# Editing a minibinder against a phage PNKP phosphatase domain

The target was a polynucleotide kinase (PNKP) phosphatase domain-containing protein from an uncultured Caudovirales phage, and the binder was an 83-residue minibinder.

Target sequence: MSSKNNDFELQQPLHKRNKTVVFDLDGTLADDMKYEKHHKVRHEGFAKEALNVNTNEDIVNKLRKAKTSGNNVVILTARSAHYRDETKKWLHKNEIPYDALVMRPTDNTEKDKKVKRELLEEDILPKFNVDKAYDDKKKNVKMFDKLGIDAKRVK

Starting binder sequence: EREEVLAEARSMGAEEAFDYFSDDRVDLLLEEAYRAISREKNPRDFRAFVRLRRVLSEGERSSPEDRRLARAFLLRALRRMLQ

Backbone model:
Amino acid sequence: MSSKNNDFELQQPLHKRNKTVVFDLDGTLADDMKYEKHHKVRHEGFAKEALNVNTNEDIVNKLRKAKTSGNNVVILTARSAHYRDETKKWLHKNEIPYDALVMRPTDNTEKDKKVKRELLEEDILPKFNVDKAYDDKKKNVKMFDKLGIDAKRVK
Amino acid sequence: EREEVLAEARSMGAEEAFDYFSDDRVDLLLEEAYRAISREKNPRDFRAFVRLRRVLSEGERSSPEDRRLARAFLLRALRRMLQ
């Protein structure tokens, strides 16, 4: 019953006992997308931007430090899995290591906070010892705080 | 393979499964216990499980009392799962 959306994908074997740091993508690891969001249907303009968006280098460096310190890294994003291939290419191009990429299911049109909470509860918490999270939205930081997860807001 | 771990846990008591399984098998039982307790969507249950995983991860850095309480909580969750 873990991921129903085929968007949960492991890159390397997990060390389940290790602490895990969760990172948001848009506005956190990457600058905000300028193209309008398209949840239901793949949009090629958005897809092209997803390949080319600039990194937020400060946050990417925190991710790399977490990884080299022995943490699992999970990327949790409300970006639609319609753009999974572009997202994976962008992560690889920018040398961003991760253990899991968890994205909005292609049939999901819920608000960002709600879909992230569901993905966290259903796909992340059962498998990972989540220690810390980074997200640029106050609502999402509060969501992590309510679960006892130390969350840092990215400006 | 997941079904095999659950079948073995069912043939033991929850306490025995925790004590005799490898770390990887305990992790599988933790996932199943999480799914059993999370059905109610109670925020306290999610927070308690996050804390439990943290205590298990810290090992000897945790106080003996914290480890005892975490173990008792885990065994209660596993018993619900294995009924």

The site on the target combined acidic E121 and E122, a nonpolar patch formed by L125, P126, L147 and I149, and basic K16, R17 and K127. The binder met it mainly with helices 3 and 4 and nearby loops.

Every structure described here, and every gain, loss or tie, is a computational estimate rather than a measurement. Each variant was compared with the template, meaning the best design up to that point, which was initially the starting binder.

## K41D

K41D was predicted to diminish binding sharply. In the template, this loop lysine formed a salt bridge with target E122, whereas the variant could not be placed on the target with confidence. Aspartate probably turned an attraction into a repulsion beside the target's glutamates.

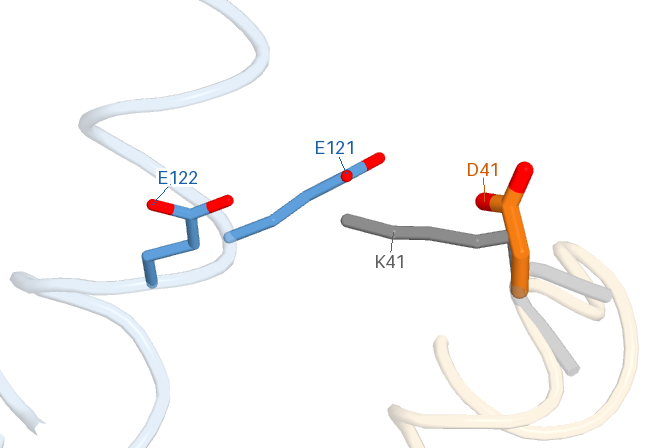
K41D laid onto the template's pose near target E121 and E122, with the old side chain gray, the new one orange and target residues blue. In every panel, a dashed line is a polar contact in that particular model; the text follows the consensus of the predictions, so the two can differ.

## R54K

Predicted binding was essentially unchanged by R54K. The arginine, on helix 4, had hydrogen-bonded to the backbone of target G148, while the lysine only grazed N129, D131 and G148. A close approach between binder R35 and the similarly charged target K127 also disappeared. The hydrogen bond seemed dispensable, at least with the positive charge preserved, and the template kept R54.

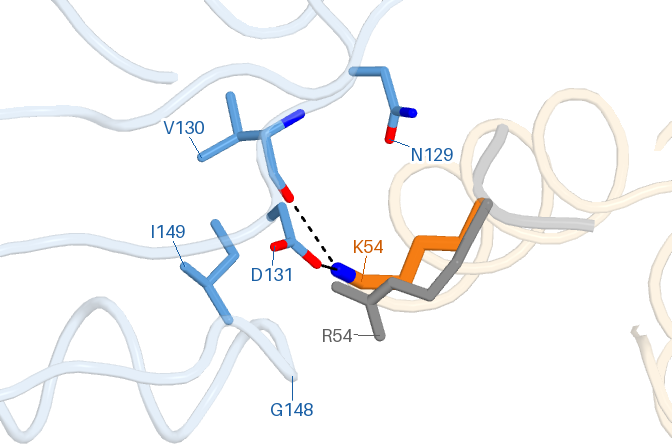
R54K beside target N129, D131 and G148.

## D23A/F46T

The D23A/F46T variant scored far below the template. Loop residue D23 had packed against target R17 and formed a salt bridge with it, and F46 on helix 4 had rested on target E121. With a charge removed at one position and a large ring at the other, no reliable pose emerged. Either edit, or both, could have been responsible.

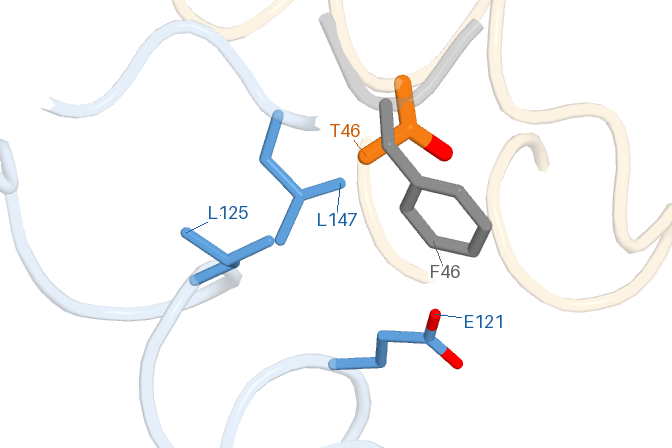
F46T laid onto the template's pose near target E121, L125 and L147.

## Y34E

Predicted affinity was much lower with Y34E. The tyrosine on helix 3 had lain against target E121, L125 and P126 and hydrogen-bonded to the E121 backbone. The variant's placement was uncertain. Glutamate offers neither a broad ring nor a hydroxyl donor, and it would bring negative charge to a partly nonpolar, partly acidic surface.

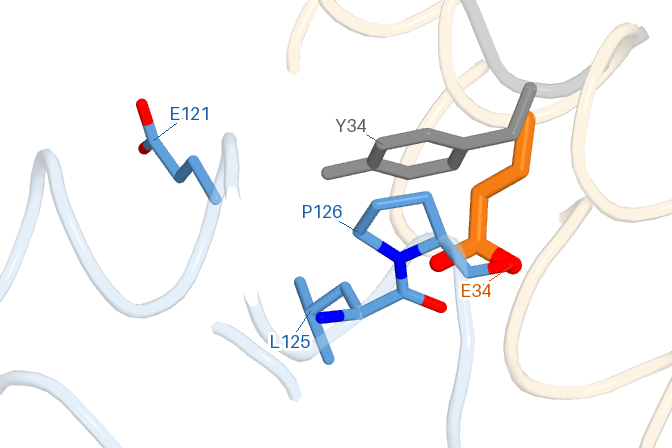
Y34E laid onto the template's pose beside target E121, L125 and P126.

## E31H

E31H came out far behind in the prediction. E31, also on helix 3, had packed on target P126 and formed a salt bridge with K127. Histidine is mostly uncharged at neutral pH, so losing that pairing plausibly explained why the model settled on no dependable complex.

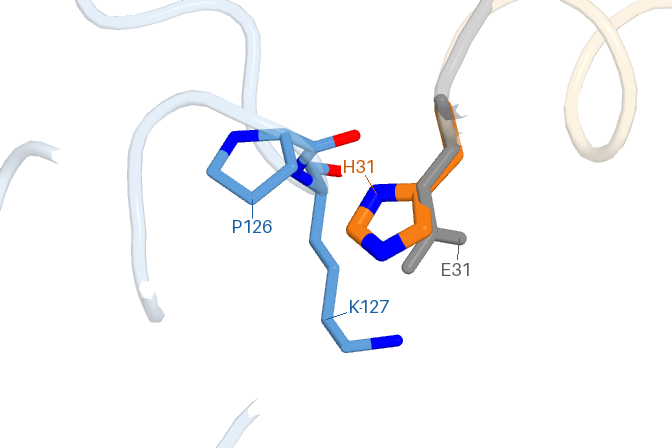
E31H laid onto the template's pose next to target P126 and K127.

## R54E

With R54E, predicted binding was far weaker. The arginine that had reached the backbone of target G148 gave way to an acid, and the binding mode became uncertain. Since lysine had been tolerated, charge was the likelier cause: glutamate could be repelled by target D131 and nearby backbone carbonyls.

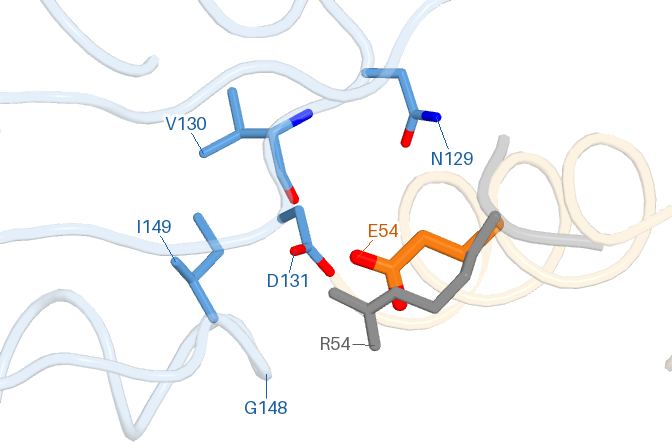
R54E laid onto the template's pose near target N129, D131 and G148.

## V50F/S57H

Together, V50F and S57H were predicted to diminish binding greatly. On helix 4, V50 had nestled against target L125 and I149, while S57 had hydrogen-bonded to target N129 and the R17 backbone. No trustworthy pose was found for the variant. Both edits put rings where small side chains had fitted, so crowding was possible, though neither was tested alone.

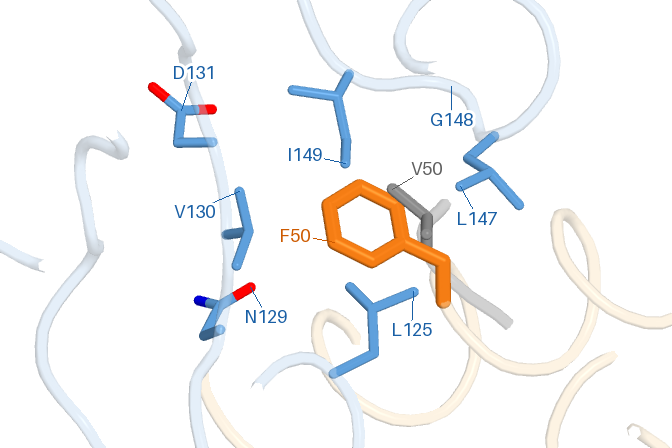
V50F among target residues including L125, L147 and I149.

## E31H/R47K

E31H/R47K scored far below the template. Besides giving up the salt bridge from E31 to target K127, it replaced R47 on helix 4, which had packed on target L147 and hydrogen-bonded to the K146 backbone. The model could not position this variant convincingly. Because E31H had done similar damage alone, the result said little about lysine at position 47.

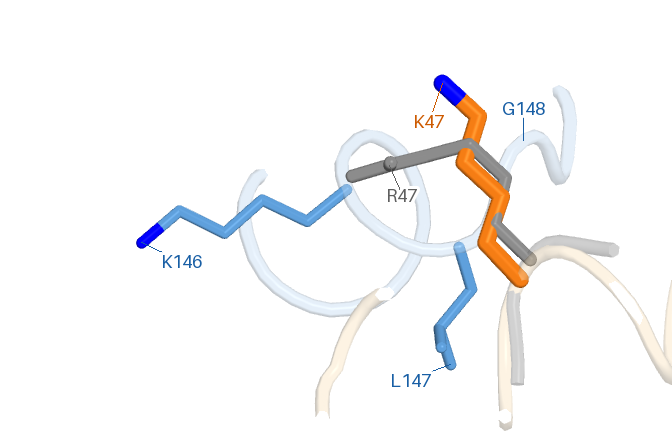
R47K beside target K146, L147 and G148.

## K41R

K41R was predicted to boost binding. Where the lysine had paired with target E122 alone, the arginine formed salt bridges with both E121 and E122. Elsewhere, binder E31 gained a salt bridge with target K16, and binder F46 began to pack on target L125.

Arginine spreads its charge over a wide guanidinium group with several hydrogen-bond donors, which likely suited the neighboring glutamates. Along with the aspartate result, this suggested that the loop needed positive charge here. K41R became the template.

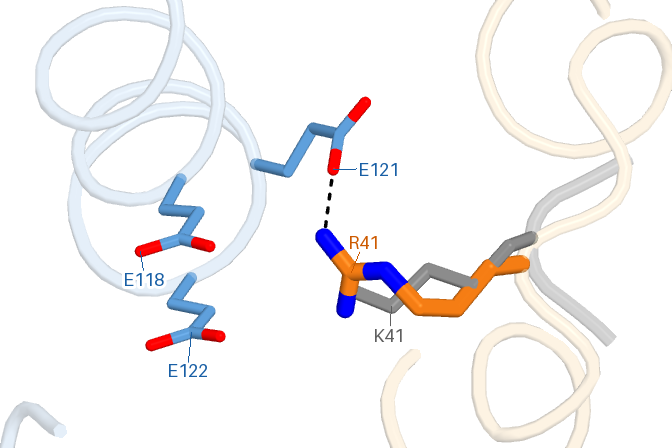
K41R facing target E118, E121 and E122.

## F46S

Predicted affinity was far lower after F46S. The phenylalanine had covered target E121 and L125; serine offered a hydrogen bond to E121 but none of that packing. Binder R41 also lost its salt bridge with E121. A small polar group was apparently poor compensation for the nonpolar surface removed.

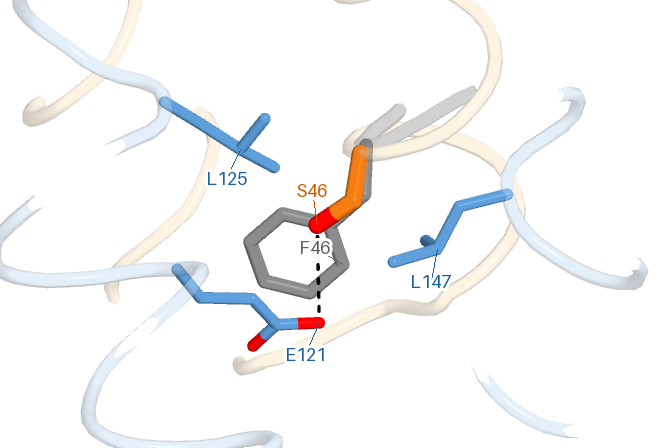
F46S near target E121, L125 and L147.

## Y34R

Y34R came out a long way behind in the prediction. It removed the tyrosine that spanned target E121, L125 and P126, and left no credible pose. An acid and a base had now both fared badly here, suggesting that the neutral ring and its hydrogen bond to the E121 backbone mattered more than any charge pairing.

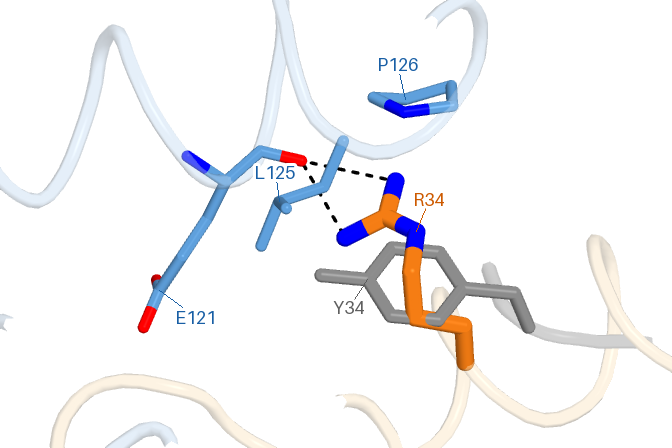
Y34R laid onto the template's pose beside target E121, L125 and P126.

## F49W

Predicted binding was stronger with F49W. The phenylalanine on helix 4 had simply packed on target L125. Tryptophan kept that contact and added a hydrogen bond to the L125 backbone, presumably through its indole NH, a donor that phenylalanine lacks.

Binder R53 also gained a hydrogen bond to the backbone of target K127. In exchange, binder F46 and V50 stopped packing on L125, and E31 lost its salt bridge with target K16. The trade was favorable overall, and the template now carried K41R/F49W.

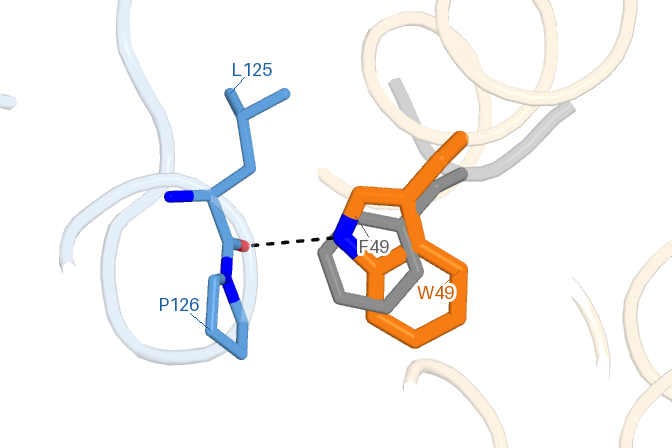
F49W beside target L125 and P126, with the old binder laid onto the new pose.

## F46L

F46L scored about level with the template. Leucine retained the packing on target E121 and also reached L147, while binder R47 came to rest against target K146. Aromaticity therefore seemed unnecessary as long as the side chain remained sizable and nonpolar. With no clear gain, F46 stayed.

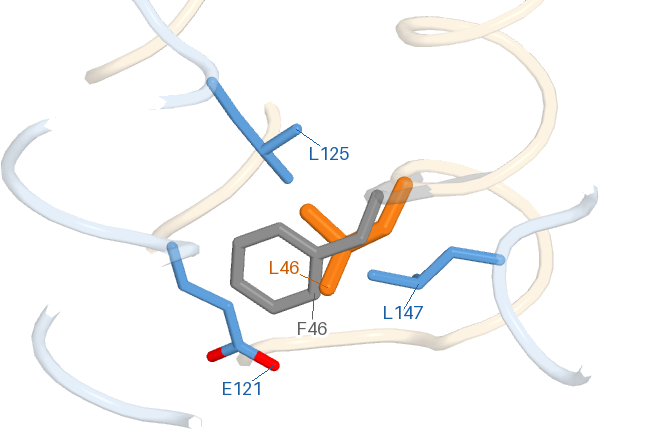
F46L near target E121, L125 and L147.

## S57G/A70L

S57G/A70L left predicted affinity about the same. The serine had packed on target R17 and hydrogen-bonded to its backbone and to N129, whereas glycine only brushed N129. Position 70, on helix 5, had no lasting target contact as either residue. The binder shifted, and its R53 lost the hydrogen bond to the target K127 backbone. The contacts did not explain why these losses cost so little, and neither edit was kept.

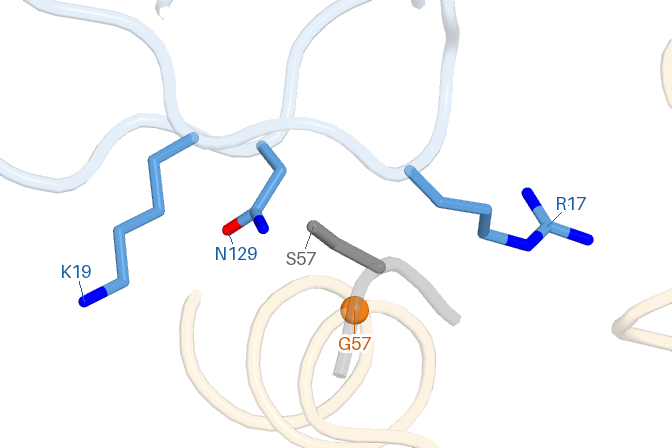
S57G near target R17, K19 and N129.

## F46Y

F46Y scored below the template. Tyrosine kept the packing on target E121, extended it to L147 and added a hydrogen bond to E121, so the contacts alone gave no reason for the decline. One possibility was that moving a hydroxyl out of water into this partly nonpolar spot cost more than the new bond returned.

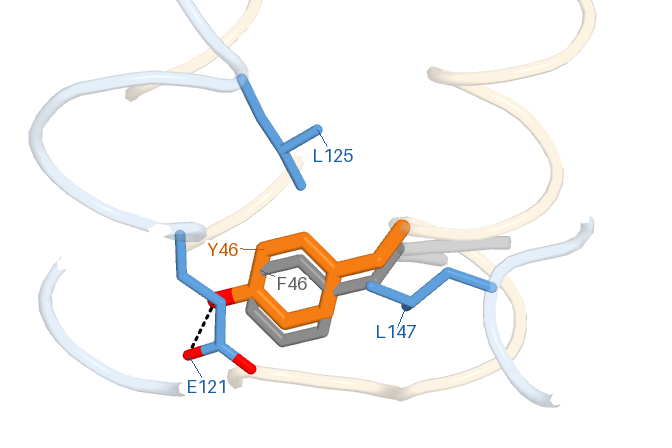
F46Y beside target E121, L125 and L147.

## F46R

Binding was predicted to be much weaker with F46R. Like phenylalanine, the arginine lay against target E121, and it added a salt bridge there, while binder V50 regained contact with target L125. Despite those additions, it followed the pattern of serine and tyrosine. Only leucine had matched phenylalanine, suggesting that position 46 favored nonpolar bulk over a polar partner for E121.

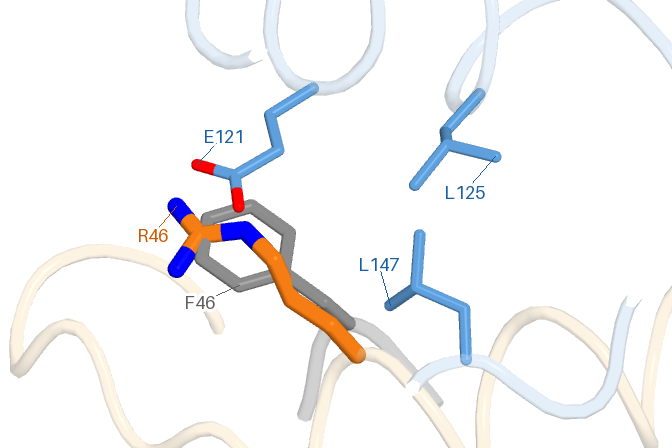
F46R next to target E121, L125 and L147.

## L56N

L56N was predicted to diminish binding severely. Both leucine and asparagine at this helix 4 position made only glancing contact with target R17, and the differences lay elsewhere. Binder D27 lost its salt bridge with target K16, W49 its packing on L125, and R53 its hydrogen bond to the K127 backbone. New contacts from binder D23 to target R17 and from V50 to L125 did not compensate.

Asparagine is polar and a poor helix former, so the edit may have unsettled the helix that presented much of the interface.

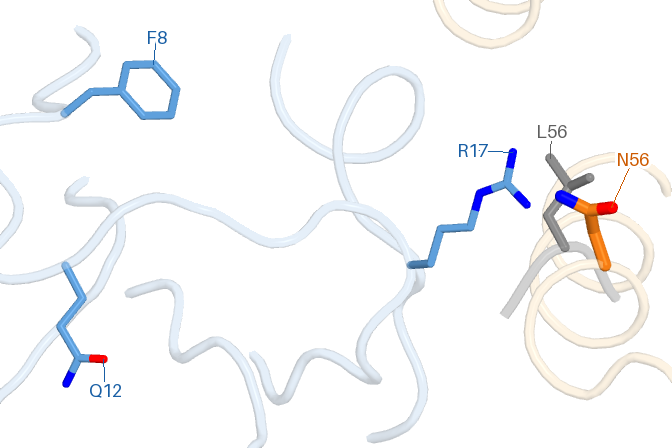
L56N near target F8, Q12 and R17.

## F18Y/S22R

F18Y/S22R came out ahead in the prediction. Both positions were on helix 2, and neither original residue had touched the target consistently. Y18 still did not, and R22 only skimmed target R17.

Nearby, binder D23 gained a backbone hydrogen bond with target R17. Binder D27 packed on R17 and formed a backbone hydrogen bond with K16, giving up its packing and salt bridge with that lysine. Binder W49 also lost its packing on target L125. The benefit may have been indirect, through a better fit against the target's K16–R17 loop, and it could not be assigned to either edit. Both entered the template.

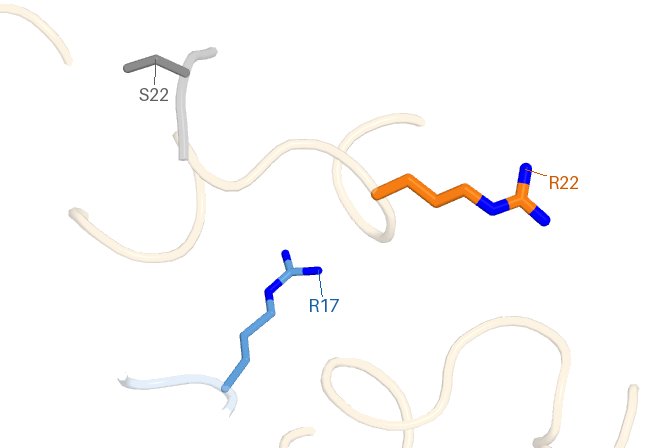
S22R near target R17, with the old binder laid onto the new pose.

## D23G/R35S

Predicted affinity was lower for D23G/R35S. D23 had made a backbone hydrogen bond with target R17, while glycine only grazed target Q11 and P13. On helix 3, R35 had packed on target P126 and hydrogen-bonded to the E122 backbone, but serine kept no steady contact.

The binder moved, bringing its V26 onto target L10 and its L52 onto target F8, and R53 bonded to the P126 backbone. Meanwhile, binder D27 lost its backbone bond with target K16 and its packing on R17, and E31 stopped packing on K127. The new contacts seemingly fell short of the old ones, though the two edits' effects could not be separated. The template was retained.

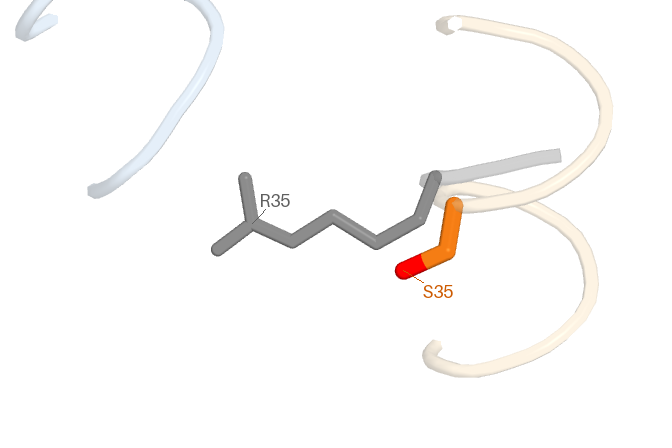
R35S, with the old binder laid onto the new pose and no target residue close enough to be drawn.

## The resulting design

The best design overall carried F18Y/S22R/K41R/F49W. It scored far above the starting binder, and its interface was predicted with confidence.

Final binder sequence: EREEVLAEARSMGAEEAYDYFRDDRVDLLLEEAYRAISRERNPRDFRAWVRLRRVLSEGERSSPEDRRLARAFLLRALRRMLQ

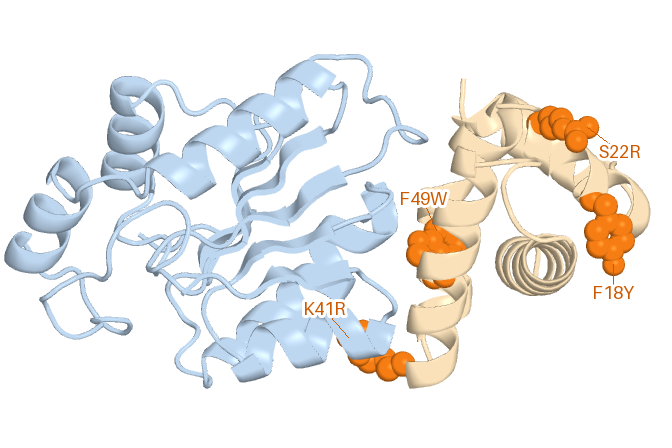
The whole final complex, with the target pale blue, the binder pale orange and the side chains that differ from the start as orange spheres.

## What the predictions favored

At the target's charged edges, the predictions favored complementary binder residues: arginine at 41 for E121 and E122, and glutamate at 31 for K127. Position 54 accepted either arginine or lysine. Binder D23 and D27 met the target's K16–R17 loop, with Y18 and R22 helping as a pair, although the aspartates' individual contributions were never isolated.

Around target L125, they favored large neutral side chains: tyrosine at 34, tryptophan at 49, and phenylalanine or leucine at 46. Y34 and W49 both hydrogen-bonded to the target backbone, as did R35, R47 and R53, whose roles were not tested singly. Leucine at 56 was worth keeping, possibly to support helix 4.

The edits to avoid were acids at 41 or 54, histidine at 31, either charge at 34, polar groups at 46 and asparagine at 56. Enlarging 50 and 57 together was also unfavorable, as was pairing D23A with F46T or D23G with R35S. An added hydrogen bond or salt bridge did not guarantee stronger predicted binding, particularly where it replaced a well-fitting nonpolar side chain with a polar one.